# Fitting a nanobody to a greasy loop on a C39 peptidase domain

How can a binder cover a greasy loop without burying the polar groups around it unpaired? That was the problem at this site on a peptidase C39 domain-containing protein from Chloroflexota, where isoleucine, proline, methionine and tryptophan lay among amide side chains and backbone groups. Nothing described here was made or assayed: all structures and binding effects were predictions.

Target sequence: MKLSVTHFRQQQPYTCLVTCVRMILAYAGQDHTEDELSNAFNTIPMWGTQPEAVISGLETLGYHGLWFENAGLERLFDLLNHGWPVIVFLRAADLPHGHTGIHAIVIIGIEGNDILYLDPTVEKELHLDIPLFLVAWANLGNQGMVAWI

Starting nanobody: QVQLQESGGGLVQTGGSLRLSCKASGRFFRLSDMAWSRQAPGKQREFVASISRSGDITYYSGSVKGRFTVSRDNAKETVYLQMNDLKPEDSAVYYCAANYREDDDSGGFGKIYWGRGTQVTVSS

Modelled complex:
Amino acid sequence: MKLSVTHFRQQQPYTCLVTCVRMILAYAGQDHTEDELSNAFNTIPMWGTQPEAVISGLETLGYHGLWFENAGLERLFDLLNHGWPVIVFLRAADLPHGHTGIHAIVIIGIEGNDILYLDPTVEKELHLDIPLFLVAWANLGNQGMVAWI
Amino acid sequence: QVQLQESGGGLVQTGGSLRLSCKASGRFFRLSDMAWSRQAPGKQREFVASISRSGDITYYSGSVKGRFTVSRDNAKETVYLQMNDLKPEDSAVYYCAANYREDDDSGGFGKIYWGRGTQVTVSS
């Protein structure tokens, strides 16, 4: 299955999490600019955005968010089946095209043995085999984030 | 463990200047990038300025660029914010922040430490 999430490319090297939230909110019908969300989430240039600041910023905007850890593939599948794209946190080096640093991506589906995702640094939908994804996800504690109206 | 202690806030007239200081305790200061943010009543906290651990790289928000200067003195374990040409809209609680990375894991979020803040009030 796959959710129809509109892809956005991050406008700054440090706005990957902000852009992931922008994609999730757009999927929920709420359009925001990267600058608006960066301000709401206390983004600091080169430092990026802390997950807890996203949660409090979402509440200030009138939305809801959940930041979780120690999740498994079953939790991810359940969220996707209920129509929720899921932000996950990885080391960029654990992705085929990645380089360095903490990175956020949006999981939009699972088809066959593949995780389908949107990465704010590229302009196309990407696929990663499930075993490779699970190793990468575990390296940062199986953390994820969802948001809703 | 780590505490950030801001000082230098106060009441100043429009067009005046203030210098804020933020002293970090412990040895982690040299491993930290430092930043200033501010929050006015009823508003979201907003970024003001940041400086890398080396001091070589600085960023400023558009609203303060050209009027504020961030600097650091690693020997004194202190980061400064020189605020010139102050305006009533600069009135806020100013917070110091540190982004500490113990290792170059390249992947860690780092730990963000926030100070308790210092009040700056600019009167017309």

Numbering ran sequentially along each chain, not by an antibody scheme. Each round applied substitutions to the top nanobody so far, the running best.

## The loop around target Trp47

In the starting model, binder Asp33 and Ala35 in CDR1 and Ala97, Asn99 and Ile112 in CDR3 surrounded target Trp47. Binder Tyr59 and framework Phe47 met the preceding stretch of the same loop, while binder Phe109 reached a separate patch.

Round 1 introduced N99H+I112F. Both original residues lay against target Trp47, and the isoleucine also touched target Gln50. The modelled interface improved, and the pair was carried forward. The new rings kept the same partners, while binder Gln44 gained a hydrogen bond to the backbone of target Ala40. Flat side chains may have suited the tryptophan, but neither substitution was tested alone.

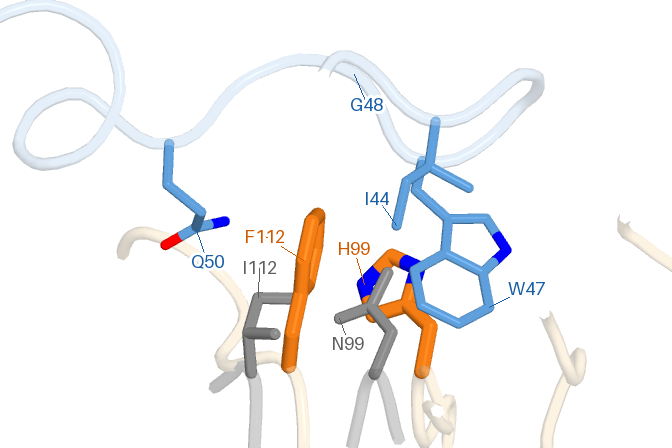
N99H+I112F beside target Trp47 and Gln50, with old side chains in gray, new ones in orange and target residues in blue. These views use one predicted model apiece and draw its polar contacts as dashes; the description keeps to bonds found in a majority of the models.

Round 2 replaced those two rings, both resting on target Trp47, through H99N+F112V. Predicted affinity was essentially unchanged, so the running best stayed. The smaller residues touched the same partners, although binder Gln44 lost its hydrogen bond. Aromatic rings were apparently not essential here, and the contacts did not explain why this pair matched the running best when the starting pair had not.

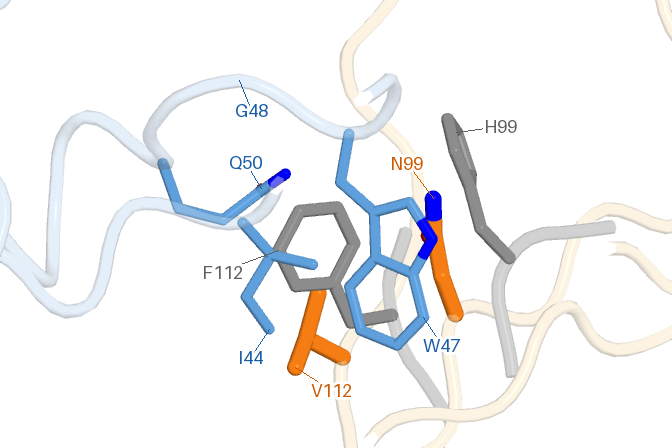
H99N+F112V next to target Ile44, Trp47 and Gln50.

In round 3, S50E+A97D put acids at binder Ser50 in CDR2, which grazed target Ile44 and Pro45, and binder Ala97, which sat on target Trp47. The result was a large predicted loss. The variant could not be placed reliably on the target. Burying carboxylates against a hydrophobic loop would cost them their water without supplying a countercharge, though either substitution could have been responsible.

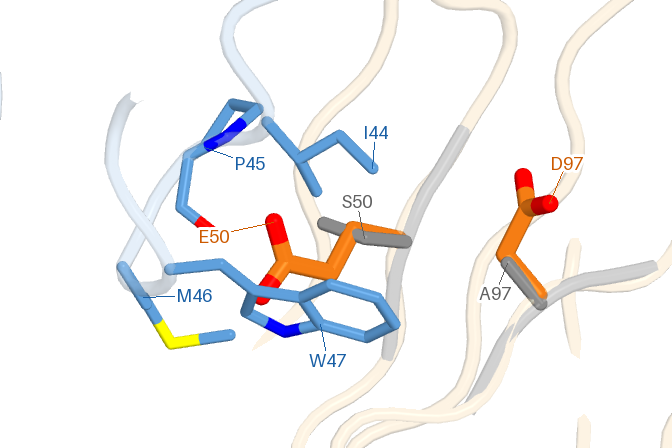
S50E+A97D laid onto the earlier design's pose, with target Ile44, Pro45, Met46 and Trp47.

Round 4 changed only the alanine beside target Trp47, with A97Y. This variant underperformed badly in silico, and its binding geometry was uncertain. A space suited to a methyl group probably could not hold a phenol ring.

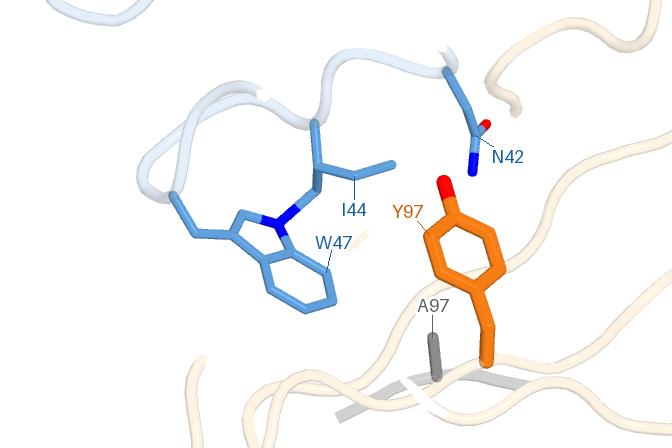
A97Y near target Asn42, Ile44 and Trp47.

Round 5 made Y59I in CDR2, where the tyrosine had covered target Pro45 and Met46. Predicted affinity increased, and Ile59 entered the running best. It retained only the proline contact, while binder Gln44 traded its hydrogen bond to target Ala40 for packing against target Asn39. Isoleucine was a chemically reasonable partner for proline, but these contacts offered no clear reason for the gain.

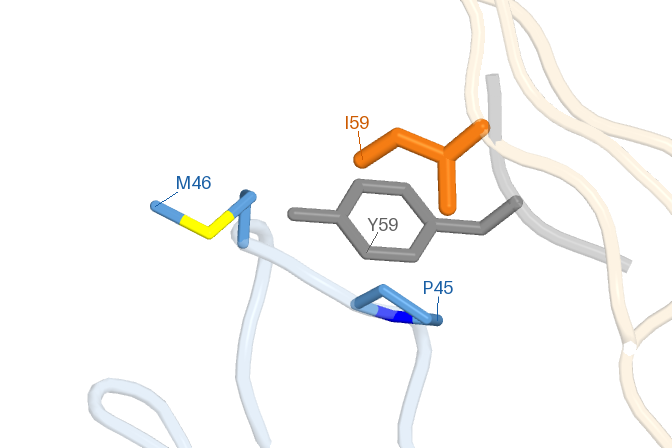
Y59I alongside target Pro45 and Met46.

Round 6 combined I59L+A98S+G110V. Binder Ile59 had rested on target Pro45, while Ala98 and Gly110 in CDR3 only brushed target Trp47 and Gln50, respectively. The modelled interface deteriorated, and the set was dropped. All three new residues made only glancing contact. Looser packing on the proline may have contributed, and new framework hydrogen bonds from binder Ser37 and Gln44 evidently did not compensate.

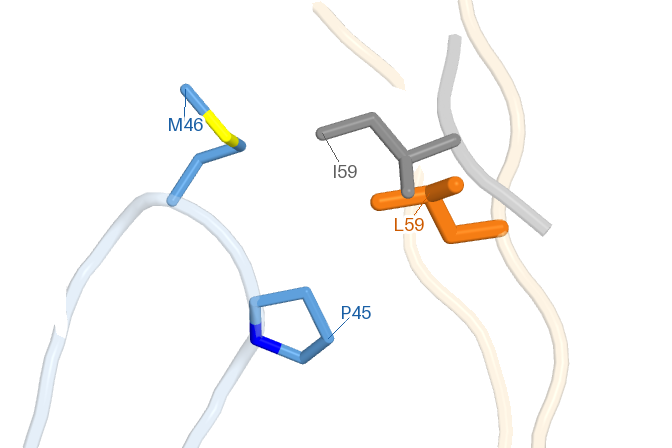
I59L with target Pro45 and Met46.

## CDR3, the target backbone and the Phe89 patch

Round 7 brought R30S+S106D+G110R. Binder Arg30 in CDR1 had no consistent partner, binder Ser106 skimmed target Arg91, and binder Gly110 skimmed target Gln50. The variant outperformed the running best in silico and replaced it.

Binder Arg110 now hydrogen-bonded to the backbones of target Trp47 and Ile102, whereas binder Ser30 and Asp106 made no lasting contact. The framework also engaged target Asn42, through packing by binder Arg45 and hydrogen bonds from binder Ser37 and the Phe47 backbone. Arginine's long reach and multiple donors suited backbone carbonyls, making it a plausible contributor, although its effect was not isolated.

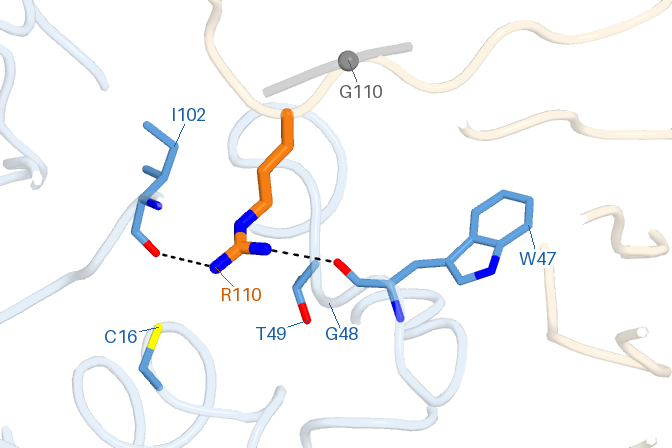
G110R among target Trp47, Gly48, Thr49 and Ile102.

Round 8 tried S50Y+G108R. Binder Ser50 by then had no stable contact, and binder Gly108 lightly touched target Ile102. Predicted affinity decreased sharply. Binder Tyr50 did pack against target Met46 and Trp47, but the arginine still only grazed target Ile102. In the framework, Gln44 gained a hydrogen bond to the backbone of target Ala53, and Trp114 lost one to target Gln50. The added bulk may have shifted how the nanobody sat.

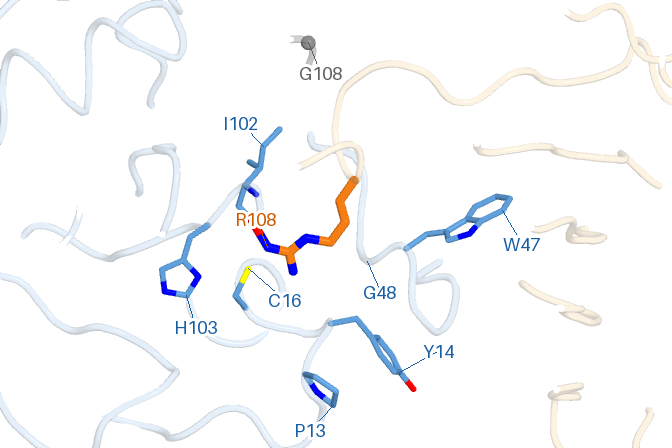
G108R with the old binder laid onto the new pose, near target Tyr14, Cys16, Ile102 and His103.

Round 9 tested I59L+D105T+F112L. Binder Ile59 had contacted target Pro45, binder Asp105 had hydrogen-bonded to the backbone of target Gly101, and binder Phe112 had spanned target Ile44, Trp47 and Gln50. The variant was expected to be a much weaker binder. No dependable complex emerged, perhaps because several separate contacts were disturbed at once.

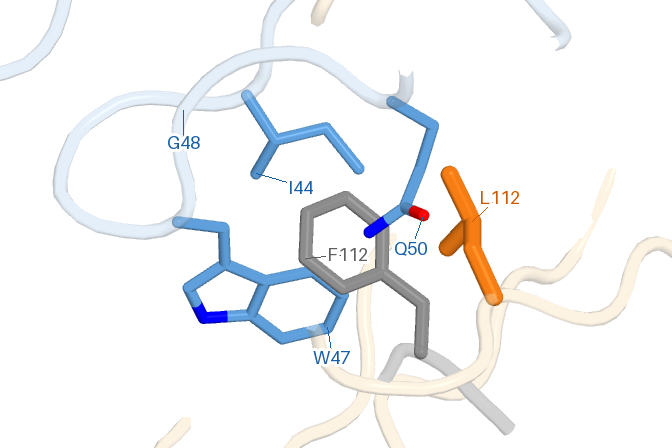
F112L beside target Ile44, Trp47 and Gln50.

Round 10 made the single substitution F109S, removing a ring that nestled among target Pro51, Trp67, Phe89 and Ile102. A large predicted loss followed. The serine found no steady partner, and the hydrogen bonds from binder Ser37 and Phe47 to target Asn42 also disappeared. The phenylalanine seemed to act as a hydrophobic anchor that helped position the rest of the interface.

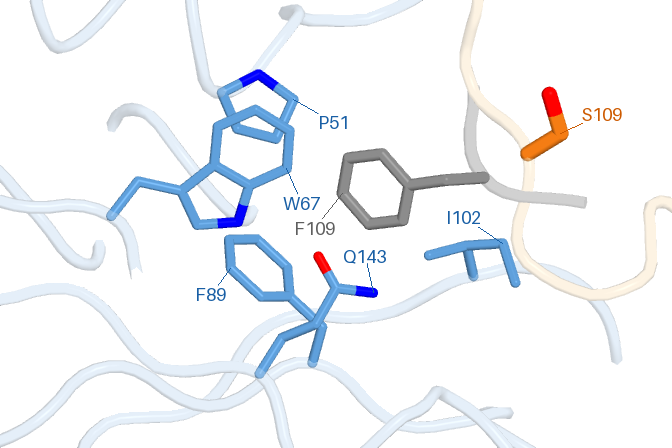
F109S with target Pro51, Trp67, Phe89 and Ile102.

## CDR1 and the other residues facing target Trp47

In round 11, A35V enlarged the binder alanine that lay against target Ile44 and Trp47. The modelled interface deteriorated severely, leaving no well-defined binding mode. Valine's nonpolar character matched these neighbours, so its branched shape was the likelier problem.

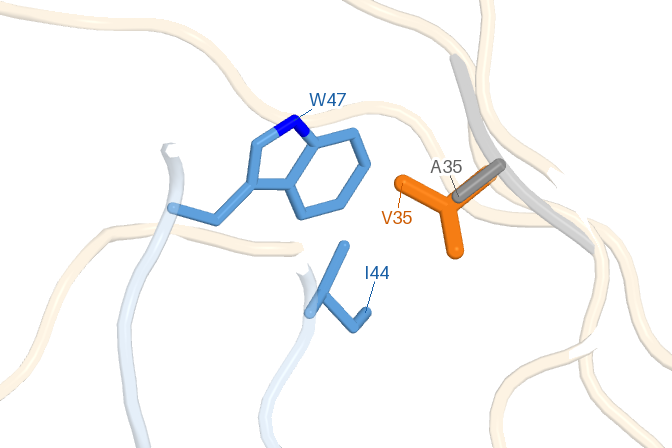
A35V laid onto the earlier design's pose, beside target Ile44 and Trp47.

Round 12 applied I59V+H99Y+F112Y. The isoleucine had touched target Pro45, the histidine target Trp47, and the phenylalanine target Ile44, Trp47 and Gln50. This combination fell far below the running best in silico and gave no trustworthy placement. Two tyrosines might have crowded the tryptophan or buried an unpaired hydroxyl, but the three effects could not be separated.

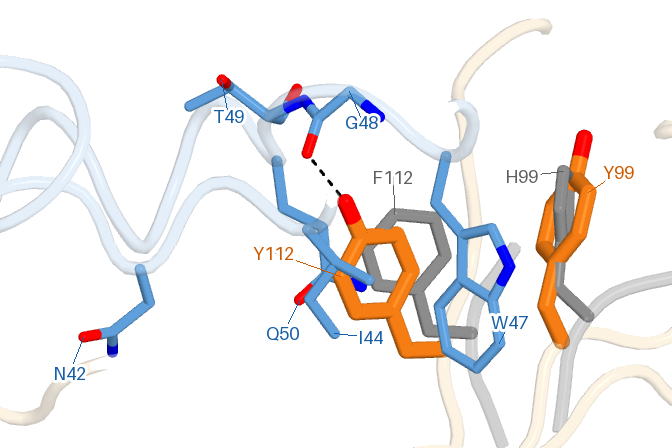
H99Y+F112Y near target Ile44, Trp47 and Gln50.

Round 13 used A35N to put an amide where the binder's methyl group met target Ile44 and Trp47. Predicted affinity dropped steeply, and the new contacts could not be established. Asparagine, like valine, was probably too large, with the added cost of bringing polar atoms into a hydrophobic spot.

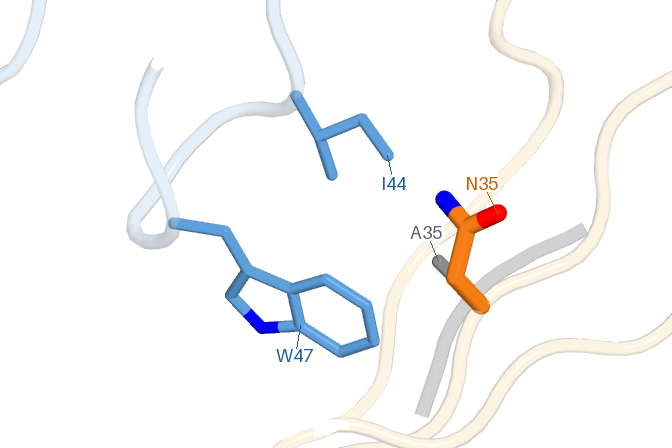
A35N next to target Ile44 and Trp47.

Round 14 made D33L, giving a hydrophobic side chain to a binder position whose aspartate packed against target Trp47. The predicted loss was large. With the nanobody's placement now uncertain, the contacts supplied no explanation. Aspartate's smaller size or a role in shaping the binder's loops may have mattered more than a greasy match to the tryptophan.

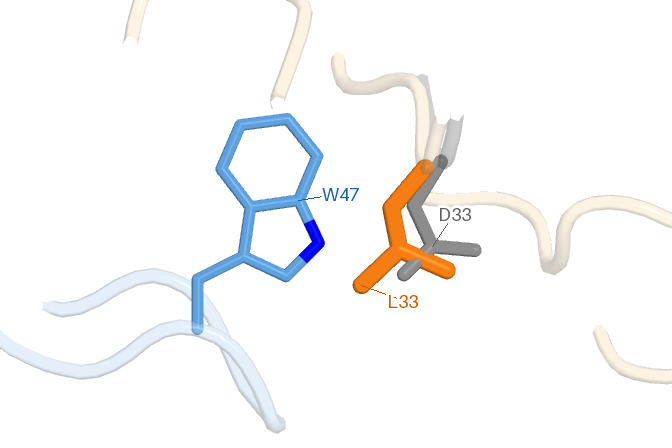
D33L laid onto the earlier design's pose, with target Trp47.

## CDR2 at target Pro45, and the middle of CDR3

Round 15 combined I59L+D104N+F109N. Binder Ile59 had sat on target Pro45, binder Asp104 had brushed target Ile102, and binder Phe109 had filled the patch around target Phe89. The variant was expected to be a weaker binder. Neither asparagine held a contact, and the leucine only skimmed target Pro45 and Met46.

Despite some new packing elsewhere, the framework hydrogen bonds to target Asn42 were lost, as was the one from binder Arg110 to target Trp47. The pattern resembled F109S and again suggested a missing anchor, though the milder loss went unexplained.

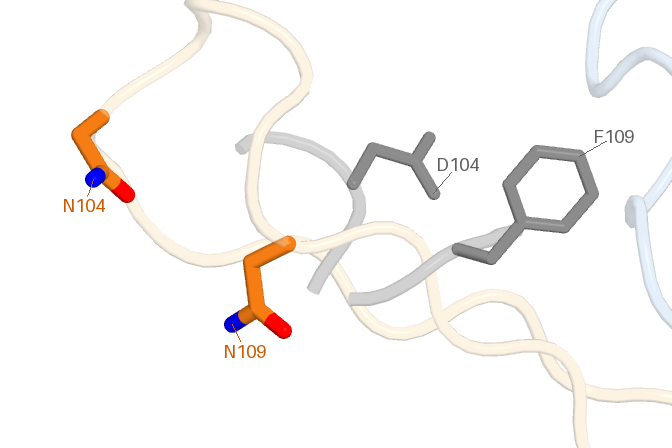
D104N+F109N with the old binder laid onto the new pose and no target residue close enough to draw.

Round 16 paired A35G+I59L, removing the methyl group against target Ile44 and Trp47 and reshaping the side chain on target Pro45. The pair underperformed by a wide margin in silico, with no reliable bound arrangement. Glycine could have left a cavity or loosened the backbone. However, every variant containing I59L had lost ground, so the glycine could not take sole blame.

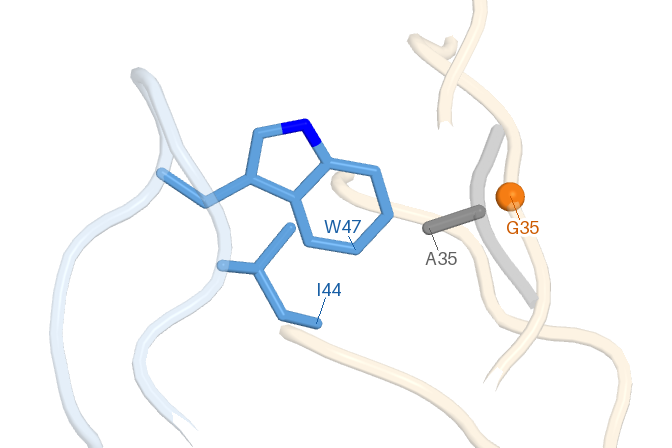
A35G laid onto the earlier design's pose, near target Ile44 and Trp47.

Round 17 made I59Y, restoring the starting residue where isoleucine had touched only target Pro45. This produced a predicted gain and became the running best. Binder Tyr59 again covered target Pro45 and Met46, and binder Arg110 added packing against target Trp47. The opposite substitution had been favored in round 5, so the preference may have depended on the round 7 substitutions, or partly reflected variability in the predictions.

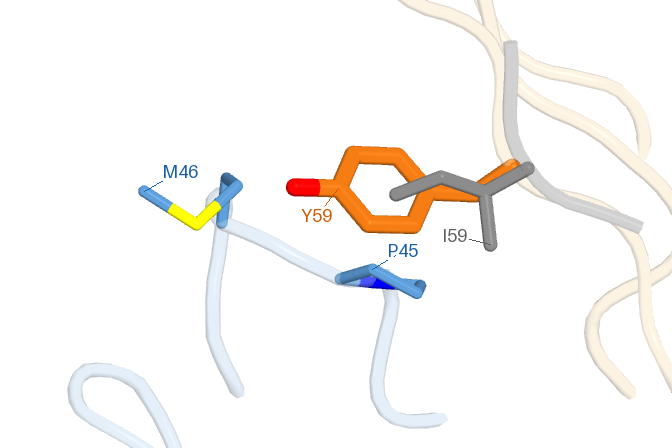
I59Y beside target Pro45 and Met46.

Round 18 introduced A98I+D105N+G107N in CDR3. Binder Asp105 had hydrogen-bonded to the backbone of target Gly101, while the alanine grazed target Trp47 and the glycine grazed target Arg91, Asn139 and Leu140. Predicted affinity decreased, and the set was not kept. Binder Ile98 and Asn107 stayed marginal, and binder Asn105 gave up the hydrogen bond for a faint contact with target Arg91. Binder Gln44 also moved from target Ala40 toward Ala53 and Ser56. The lost hydrogen bond was a plausible cause, though not an isolated one.

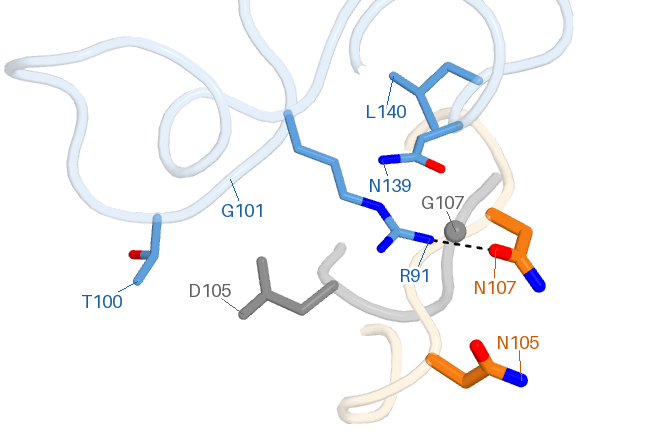
D105N+G107N with target Arg91, Gly101, Asn139 and Leu140.

## The whole interface

The best design came from round 17 and was expected to be a much stronger binder than the start. It carried R30S+N99H+S106D+G110R+I112F, with position 59 back at tyrosine.

Final nanobody: QVQLQESGGGLVQTGGSLRLSCKASGRFFSLSDMAWSRQAPGKQREFVASISRSGDITYYSGSVKGRFTVSRDNAKETVYLQMNDLKPEDSAVYYCAAHYREDDDDGGFRKFYWGRGTQVTVSS

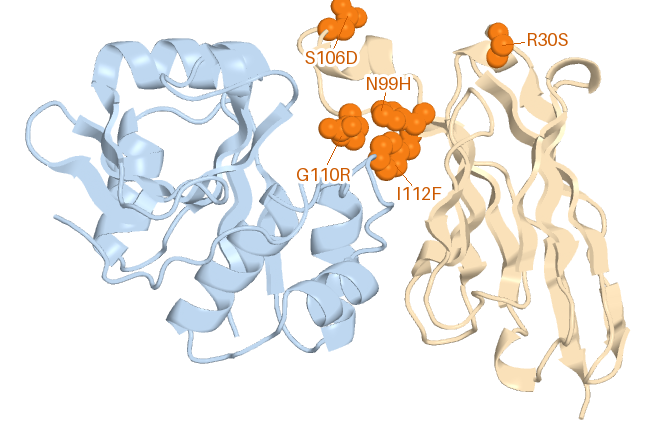
The final complex, with the target in pale blue, the binder in pale orange and side chains that differ from the start as orange spheres.

The predictions favored a close fit around target Ile44 and Trp47, with alanines at binder positions 35 and 97 and aspartate at 33. Binder His99 and Phe112 completed that enclosure, although asparagine and valine together did about as well. Target Pro45 was best served by tyrosine or isoleucine at binder position 59, with tyrosine preferred in the final background. The second hydrophobic site, around target Pro51, Trp67 and Phe89, called for the large nonpolar ring of binder Phe109.

Around these contacts, the favored design paired up the target's polar groups. Binder Arg110 and Asp105 reached the backbones of target Trp47 and Gly101, binder Ser37 and the Phe47 backbone held target Asn42, and binder Trp114 bonded to target Gln50.

The predictions argued against larger residues at binder positions 35 and 97, leucine at 33, and small polar residues at 109. On the weaker evidence of combined substitutions, they also disfavored glycine at 35, bulk or charge at 50, leucine at 59, paired tyrosines at 99 and 112, and giving up the aspartate at 105.